# Nanobody edits at the interface with a Bacillales GNAT family acetyltransferase

Target, a GNAT family acetyltransferase from Bacillales: MNIAFKRMSEKEFRVYFEDKVERYSHVLSENAHEASNEEPLSKARKQLNNLLPKGTETPSHHLFNIYQADELIGYVWIKVEKEKKSAFLYEIYIFEKYRGKGFGTRVMKHMEVWLEEEGILYFKLHVFGRNEGARKLYEELGFEIAGINMMKTIN

Starting nanobody, numbered sequentially along the chain: QVQLQESGGGLVQAGGSLRLSCAASGRTPSLYRMGWFRQAPGKEREFVAAVSLDFGSTYNADSVKGRFTISRDNAKNTVSLQMNSLKPEDTAVYYCAADLTVSLTRTEYDYWGQGTQVTVSS

Predicted starting complex, target first:
């Protein structure tokens, strides 16, 4: 099993960023429980620009291509705050043609090895409540619920 | 293209010290790591040490542990190798290497310098 992460070049990041804007706009449309006139694609771009104002040079944020051998299979976006010994996973994205083959688990385990090498103790993430598959995977990998955001529609 | 420039090589007596430096320049991607390798006459190139540019974490080959220290410099994409208690066996051409691979232990690197000679006399 030959998983490798490599830092994105500026050119590769631009490709990733536009892809992420598109995918994230659908997440916002599906999970926005708020009144809004803002177009989802524009909202997604604005939010992602706020998180990554300097792209690949944004402090504490790391963007990697994922390779299986020499084949690109996905992306990782993670924030690492070494002074807090903490990391927050913003995205692990495996391209559709590589899904269902155990790569998600292998990539997460490879990432943990790297975080351990860098002295990180706290590996965090967020998953939407309706994404039960991802939640089950993370629990099997040893993640615990750190908190729950709840909502109610008032009639 | 990334270009790597080594400096600080030379002749030193056994037991002495030497400090090598390496800077990456050119159209530099966001490098993850830099490292040092060496090659003595008639031998294969061998790994010496590596450092993460973002985190400063290091990994040294067993043959140089306790004697050599790799560190990143304040200048972006610049690293140094402090070599103490030098032995004649440390005589070699020392090569700087760098790439984007997120690992300290893998020895495959994409970018290489031209090398600097270190000679340790007895």

All structures and outcomes here came from computational prediction, not from laboratory measurement.

## CDR3 along the target's N-terminal strand

The mutant with L100T and V102I was predicted to bind worse than the starting design, the initial template. Nanobody Leu100 and Val102 had formed backbone hydrogen bonds with the backbone of target Arg7 and Phe5, and Val102 had rested against target Phe5, Phe64 and Trp114. The mutant could not be placed reliably, so these conservative edits had no structural explanation.

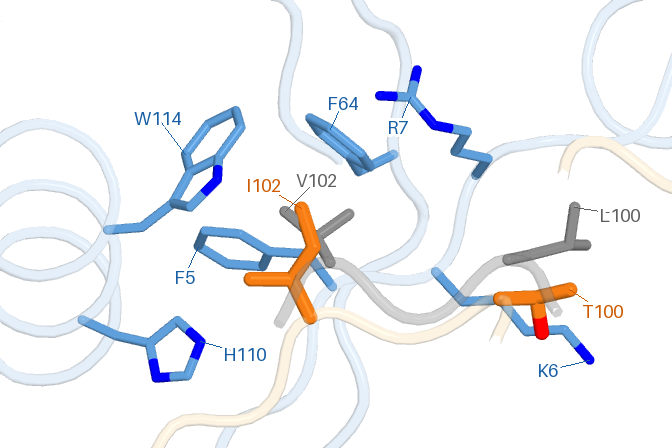
V102I and L100T near target Phe5, Arg7, Phe64 and Trp114, with old side chains gray, new ones orange and target residues blue. These views use one predicted model apiece and draw its polar contacts as dashes; a bond that most other predictions lack is treated as absent in the text.

Combining L100T with T101Y improved predicted binding. Thr100 kept the backbone bond to target Arg7. Whereas Thr101 had only grazed target Phe5 and Lys6, Tyr101 lay against Ala4 and Lys6, where its broad ring plausibly covered more of the strand's nonpolar surface. Both edits entered the template.

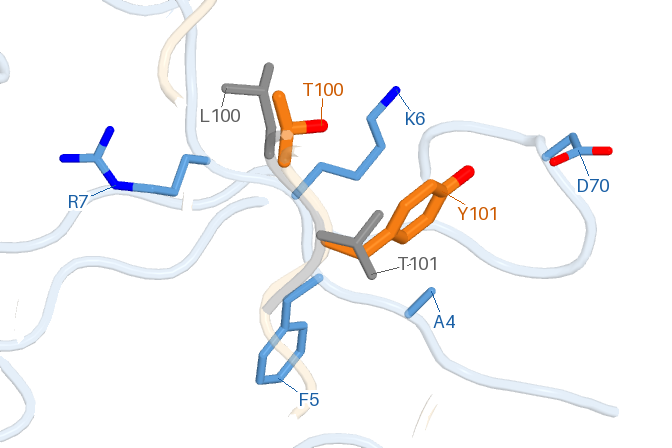
L100T and T101Y beside target Ala4, Phe5, Lys6 and Arg7.

## CDR2, CDR3 and the helical side of the site

With S57R and L104M, the nanobody was expected to be a much weaker binder than the template. Ser57 in CDR2 had hydrogen-bonded to target Lys82 and Glu118, and the backbone of Leu104 to target Glu117. No dependable complex emerged, although a long, positive arginine might have been crowded or repelled beside Lys82.

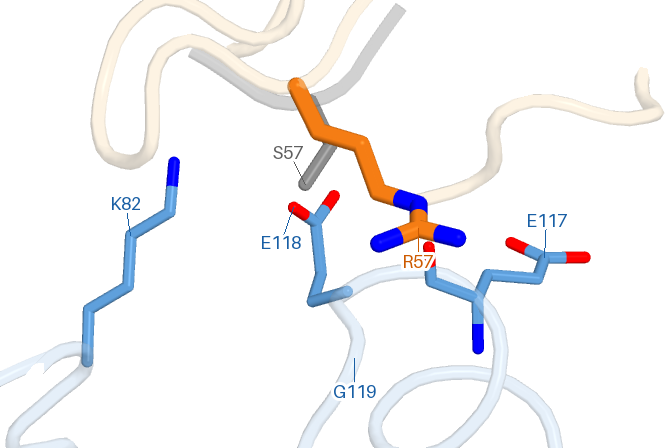
S57R near target Lys82, Glu117 and Glu118.

Predicted binding was also sharply reduced by Y101F with L104V. The edits removed the hydroxyl from the ring beside target Ala4 and Lys6 and shortened the residue whose backbone bonded to target Glu117. With the mutant's position uncertain, neither could be singled out.

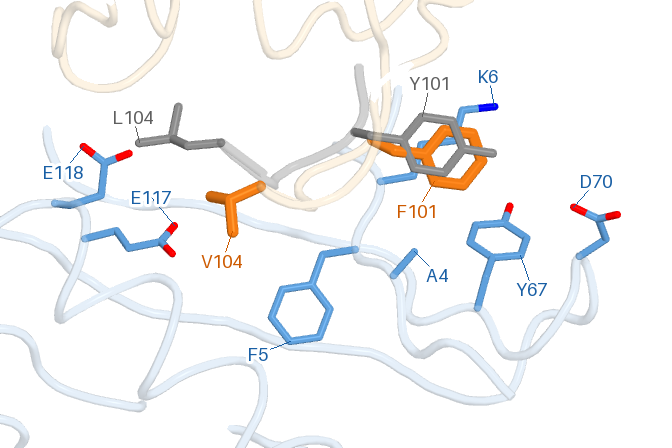
Y101F and L104V with target Ala4, Lys6 and Glu117.

The pair S103D and L104Y was expected to reduce affinity greatly. Ser103 had only brushed target Glu117, next to the Leu104 backbone bond. The new contacts were unresolved, but aspartate may have brought an unfavorable negative charge near that glutamate.

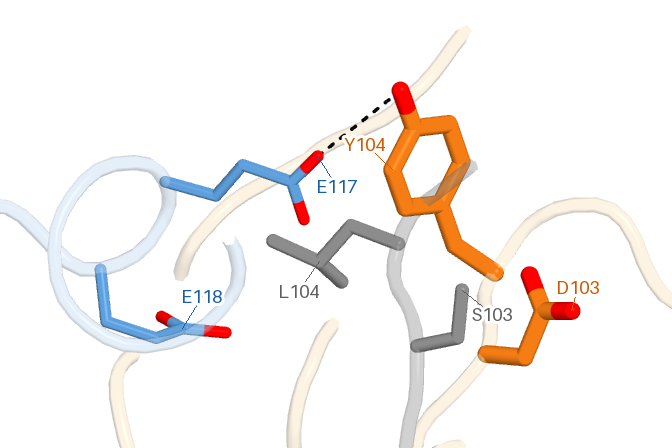
L104Y and S103D near target Glu117 and Glu118.

A mutant carrying F55Y and L104G was predicted to bind far worse. Nanobody Phe55 had nestled among target His62, Val80, Lys82, Trp114 and Glu118. No trustworthy arrangement was found. A hydroxyl might have fitted this pocket poorly, and glycine might have loosened the backbone facing target Glu117.

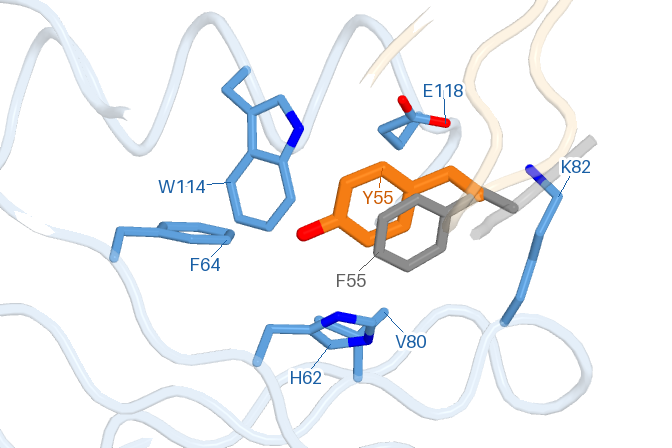
F55Y laid onto the template's pose, among target His62, Val80, Lys82, Trp114 and Glu118.

F55W with S103P likewise gave a large fall in predicted binding. Trp55 touched the same target residues as Phe55, and Pro103 traded serine's slight contact with Glu117 for packing against target Val113 and Trp114. However, nanobody Asp54 and Ser57 lost their hydrogen bonds to target His62 and Lys82, respectively, and Val102 left target Lys6. The larger ring or the rigid proline may have displaced its neighbors.

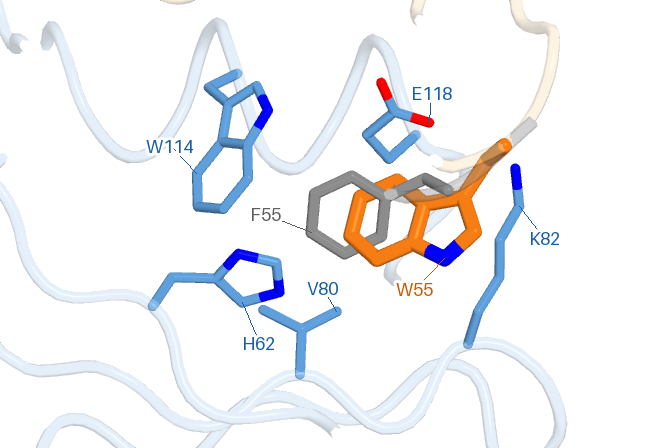
F55W among target His62, Val80, Lys82, Trp114 and Glu118.

Pairing F55Y with L104N was expected to yield a much weaker binder. Both edits added polarity, one in the pocket by target Val80 and Trp114, the other beside target Glu117. The mutant had no reliable placement, and its resemblance to the earlier F55Y mutant was inconclusive because both also replaced Leu104.

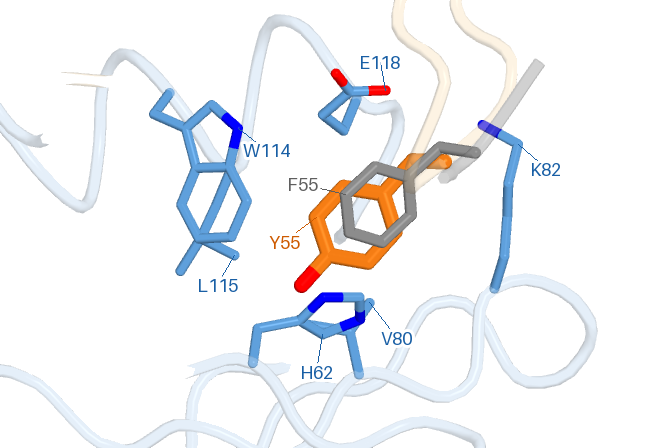
F55Y laid onto the template's pose, near target His62, Val80, Trp114 and Glu118.

## Contacts around target Arg7 and Lys6

The Y32L and D54A mutant was predicted to bind far worse. Tyr32 in CDR1 had leaned on target Arg7 and hydrogen-bonded to Trp114 and Glu118. Asp54 had formed a salt bridge with Arg7 and both packed against and hydrogen-bonded to target His62. The complex was too uncertain to interpret, but neither replacement side chain could supply those polar bonds.

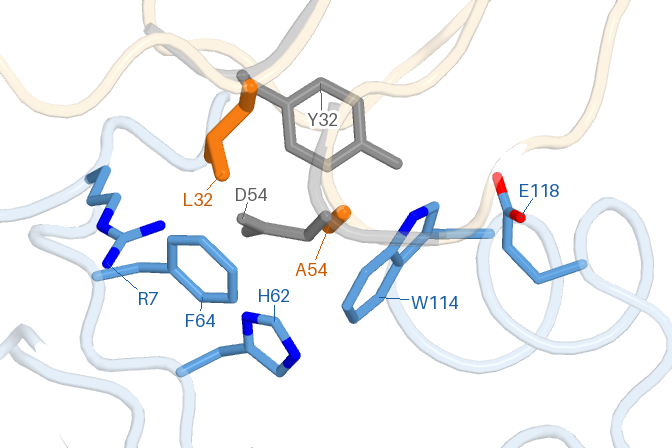
Y32L and D54A with target Arg7, His62, Trp114 and Glu118.

Y101F together with L104F strongly reduced predicted binding. A ring remained available for target Ala4 and Lys6, and another replaced the leucine near target Glu117, but no credible binding geometry resulted. As before, the role of the Tyr101 hydroxyl could not be separated from that of Leu104.

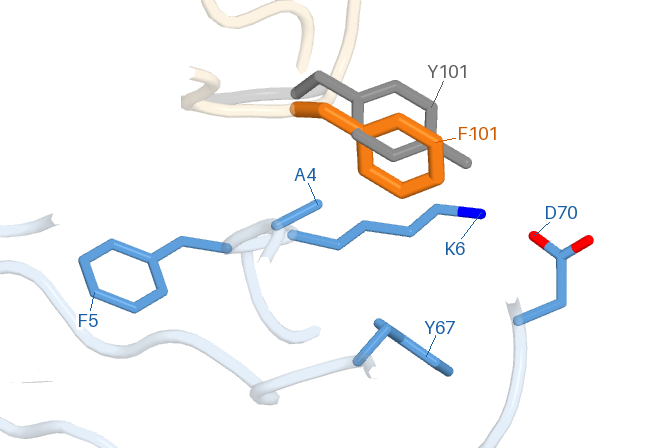
Y101F beside target Ala4, Lys6 and Tyr67.

S30G and Y101G were expected to reduce affinity. Nanobody Ser30 had rested on target Arg7 and hydrogen-bonded to it and to the Met8 backbone, whereas Gly30 scarcely reached Arg7. Gly101 gave up the ring's packing and only skimmed target Phe5 and Lys6. Val102 also lost contact with Lys6, and Leu104 its bond to Glu117. Nanobody Tyr32, Arg106 and Asp110 gained contacts with target Trp114, the Ile3 backbone and Lys6, respectively, which apparently did not compensate.

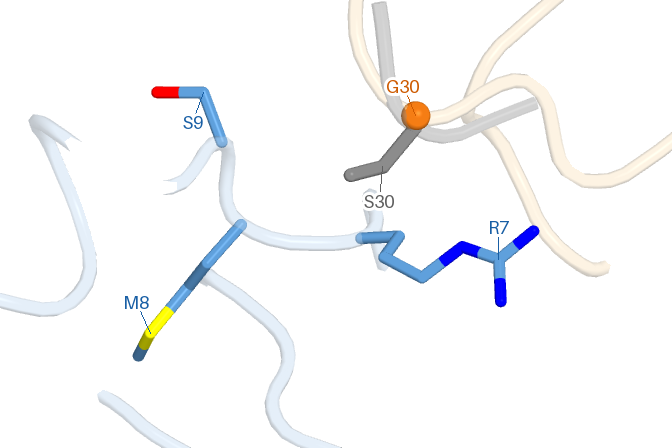
S30G near target Arg7, Met8 and Ser9.

## CDR3 between strand and helix

With V102I and S103R, the nanobody was predicted to bind better, and this mutant became the template. Ile102 retained the backbone bond to target Phe5 and the packing against Phe5, Phe64 and Trp114. It lost contact with Lys6 but added a backbone hydrogen bond to target His110. Arg103 only grazed Ala4 and His110, rather than Glu117 as serine had.

Nearby, Tyr101 reached target Tyr67, and Leu104 settled against His110 and Val113. This suggested that a better-seated CDR3 outweighed the loss of the Tyr32 contact with Arg7 and the Asp54 contacts with His62. Thr100 and Ile102 had been unfavorable together in the starting design, so their effect seemed to depend on their neighbors.

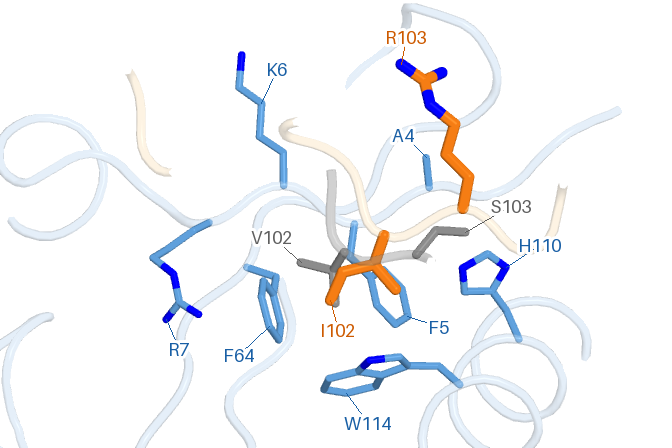
V102I and S103R with target Ala4, Phe5, Phe64, His110 and Trp114.

The reversions T100L and I102V reduced predicted binding relative to the new template. Either residue at position 100 made only glancing contact with target Phe5 and Lys6, and Val102 reproduced the contacts of Ile102, including the His110 bond. Nanobody Ser30 lost its hydrogen bond to target Arg7, but the contacts at the edited positions did not explain the decline.

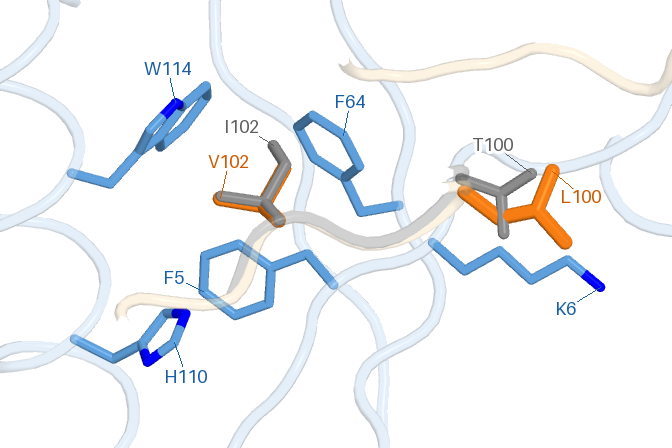
I102V and T100L near target Phe5, Lys6, Phe64 and Trp114.

The S30V and I102R mutant was expected to be a far weaker binder. Valine lacked the hydroxyl with which Ser30 had bonded to target Arg7, and arginine put a charge where Ile102 had met the aromatic Phe5, Phe64 and Trp114. Either could have contributed, but the mutant had no well-defined position on the target.

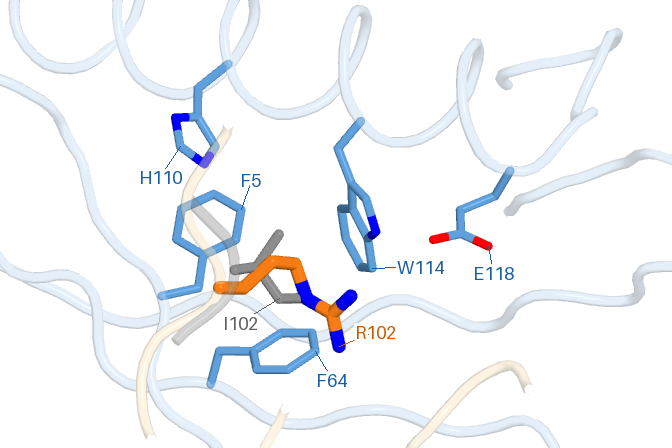
I102R by target Phe5, Phe64, His110 and Trp114.

## CDR2 around target Glu118

Predicted binding fell with S52K and F55Y. Lys52 replaced serine's hydrogen bond to target Glu118 with salt bridges to Glu117 and Glu118. Tyr55 hydrogen-bonded to target His62 and still touched Lys82 and Glu118, but lost the packing against Val80 and Trp114 and the backbone bond to Lys82.

Nanobody Ser30, Tyr32 and Ser57 also lost hydrogen bonds to target Arg7, Glu118 and Lys82, respectively, and Asp54 came close to the like-charged Glu118. The added salt bridges apparently could not offset the disturbance around them.

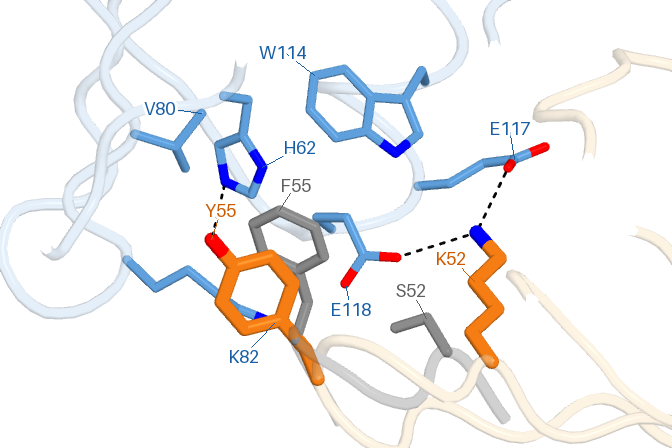
F55Y and S52K with target His62, Val80, Lys82, Trp114, Glu117 and Glu118.

S52V with I102V was predicted to bind much worse. Val52 could not hydrogen-bond to target Glu118 and hardly contacted it, while Val102 kept isoleucine's contacts. Nanobody Tyr59 gained a bond to Glu118, but Phe55 lost its backbone bond to target Lys82. The earlier I102V mutant had declined less, which suggested, without isolating it, a cost of losing the Ser52 hydroxyl.

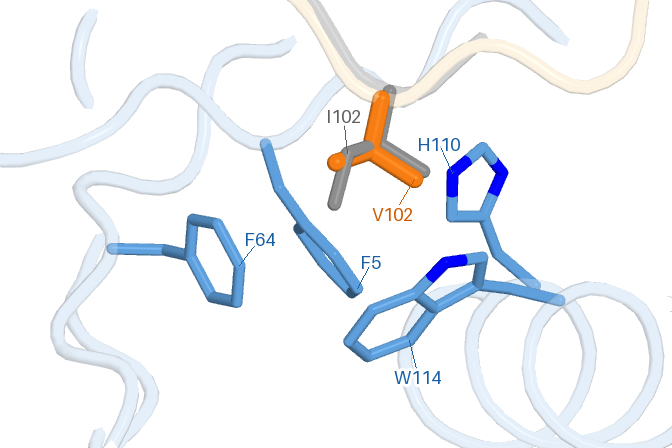
I102V against target Phe5, Phe64, His110 and Trp114.

## CDR3 against the helix bearing His110 and Glu117

A large loss of affinity was expected from I102R with L104G. These edits replaced the hydrophobic side chain beside target Phe5, Phe64 and Trp114 with a charged one and removed the side chain covering His110 and Val113. No convincing complex was obtained, consistent with a need for nonpolar packing here.

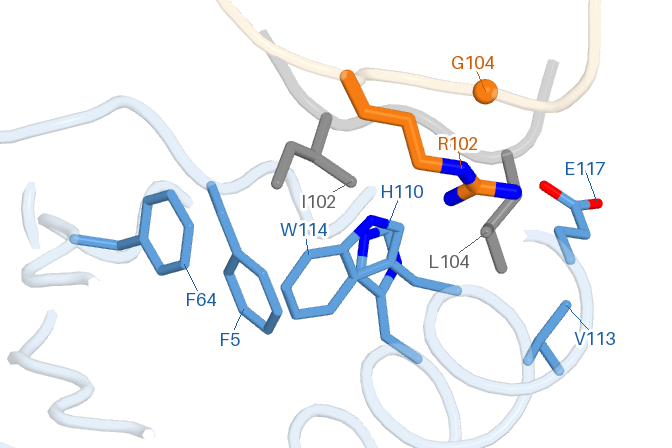
I102R and L104G laid onto the template's pose, near target Phe5, Phe64, His110, Val113 and Trp114.

The mutant with L104Y and R106H was predicted to bind far worse. Tyr104 still met target Val113 but no longer His110. Arg106 had formed a salt bridge with target Glu117, whereas the shorter, largely neutral His106 made no consistent contact. Both losses probably loosened the hold of CDR3 on the helix.

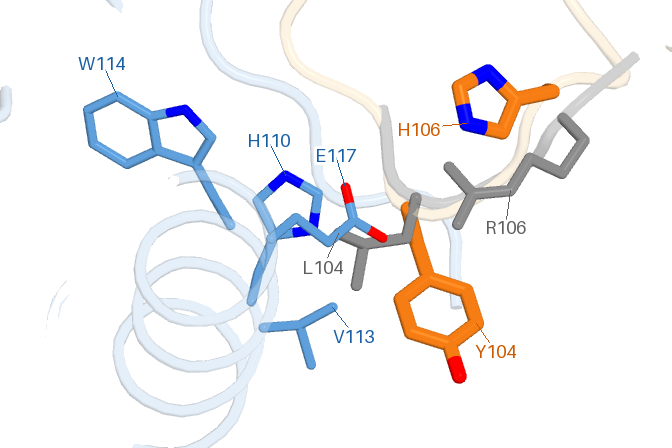
L104Y and R106H near target His110, Val113, Trp114 and Glu117.

## The final design and the target's preferences

The best design carried L100T, T101Y, V102I and S103R. It was predicted to bind far better than the starting nanobody, with moderate confidence in the modelled interface.

Final sequence: QVQLQESGGGLVQAGGSLRLSCAASGRTPSLYRMGWFRQAPGKEREFVAAVSLDFGSTYNADSVKGRFTISRDNAKNTVSLQMNSLKPEDTAVYYCAADTYIRLTRTEYDYWGQGTQVTVSS

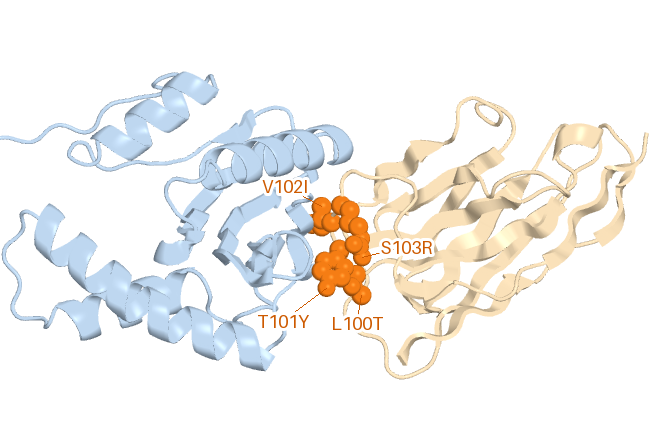
The whole final complex, with the target pale blue, the nanobody pale orange and side chains that differ from the start as orange spheres.

Because edits came in pairs, preferences at single positions remained inferences. In CDR3, the predictions favored a tyrosine at 101 over target Ala4, Lys6 and Tyr67, and a branched hydrophobic residue at 102, pairing with the Phe5 backbone and filling the space by Phe64 and Trp114. They also favored Leu104 against His110 and Val113, and a positive Arg106 opposite Glu117. Thr100 and Arg103 accompanied the gains but made little direct contact.

In CDR1 and CDR2, the predictions favored Phe55 in the pocket by target Val80 and Trp114, surrounded by polar partners: Ser30 and acidic Asp54 for Arg7, Tyr32 for Trp114 and Glu118, and small hydroxyl side chains at 52 and 57 for Glu118 and, from 57, Lys82. They disfavored mutants that stripped these polar groups, placed long basic residues at 52 or 57, enlarged Phe55, put a charge at 102 or replaced Leu104, even when new contacts formed.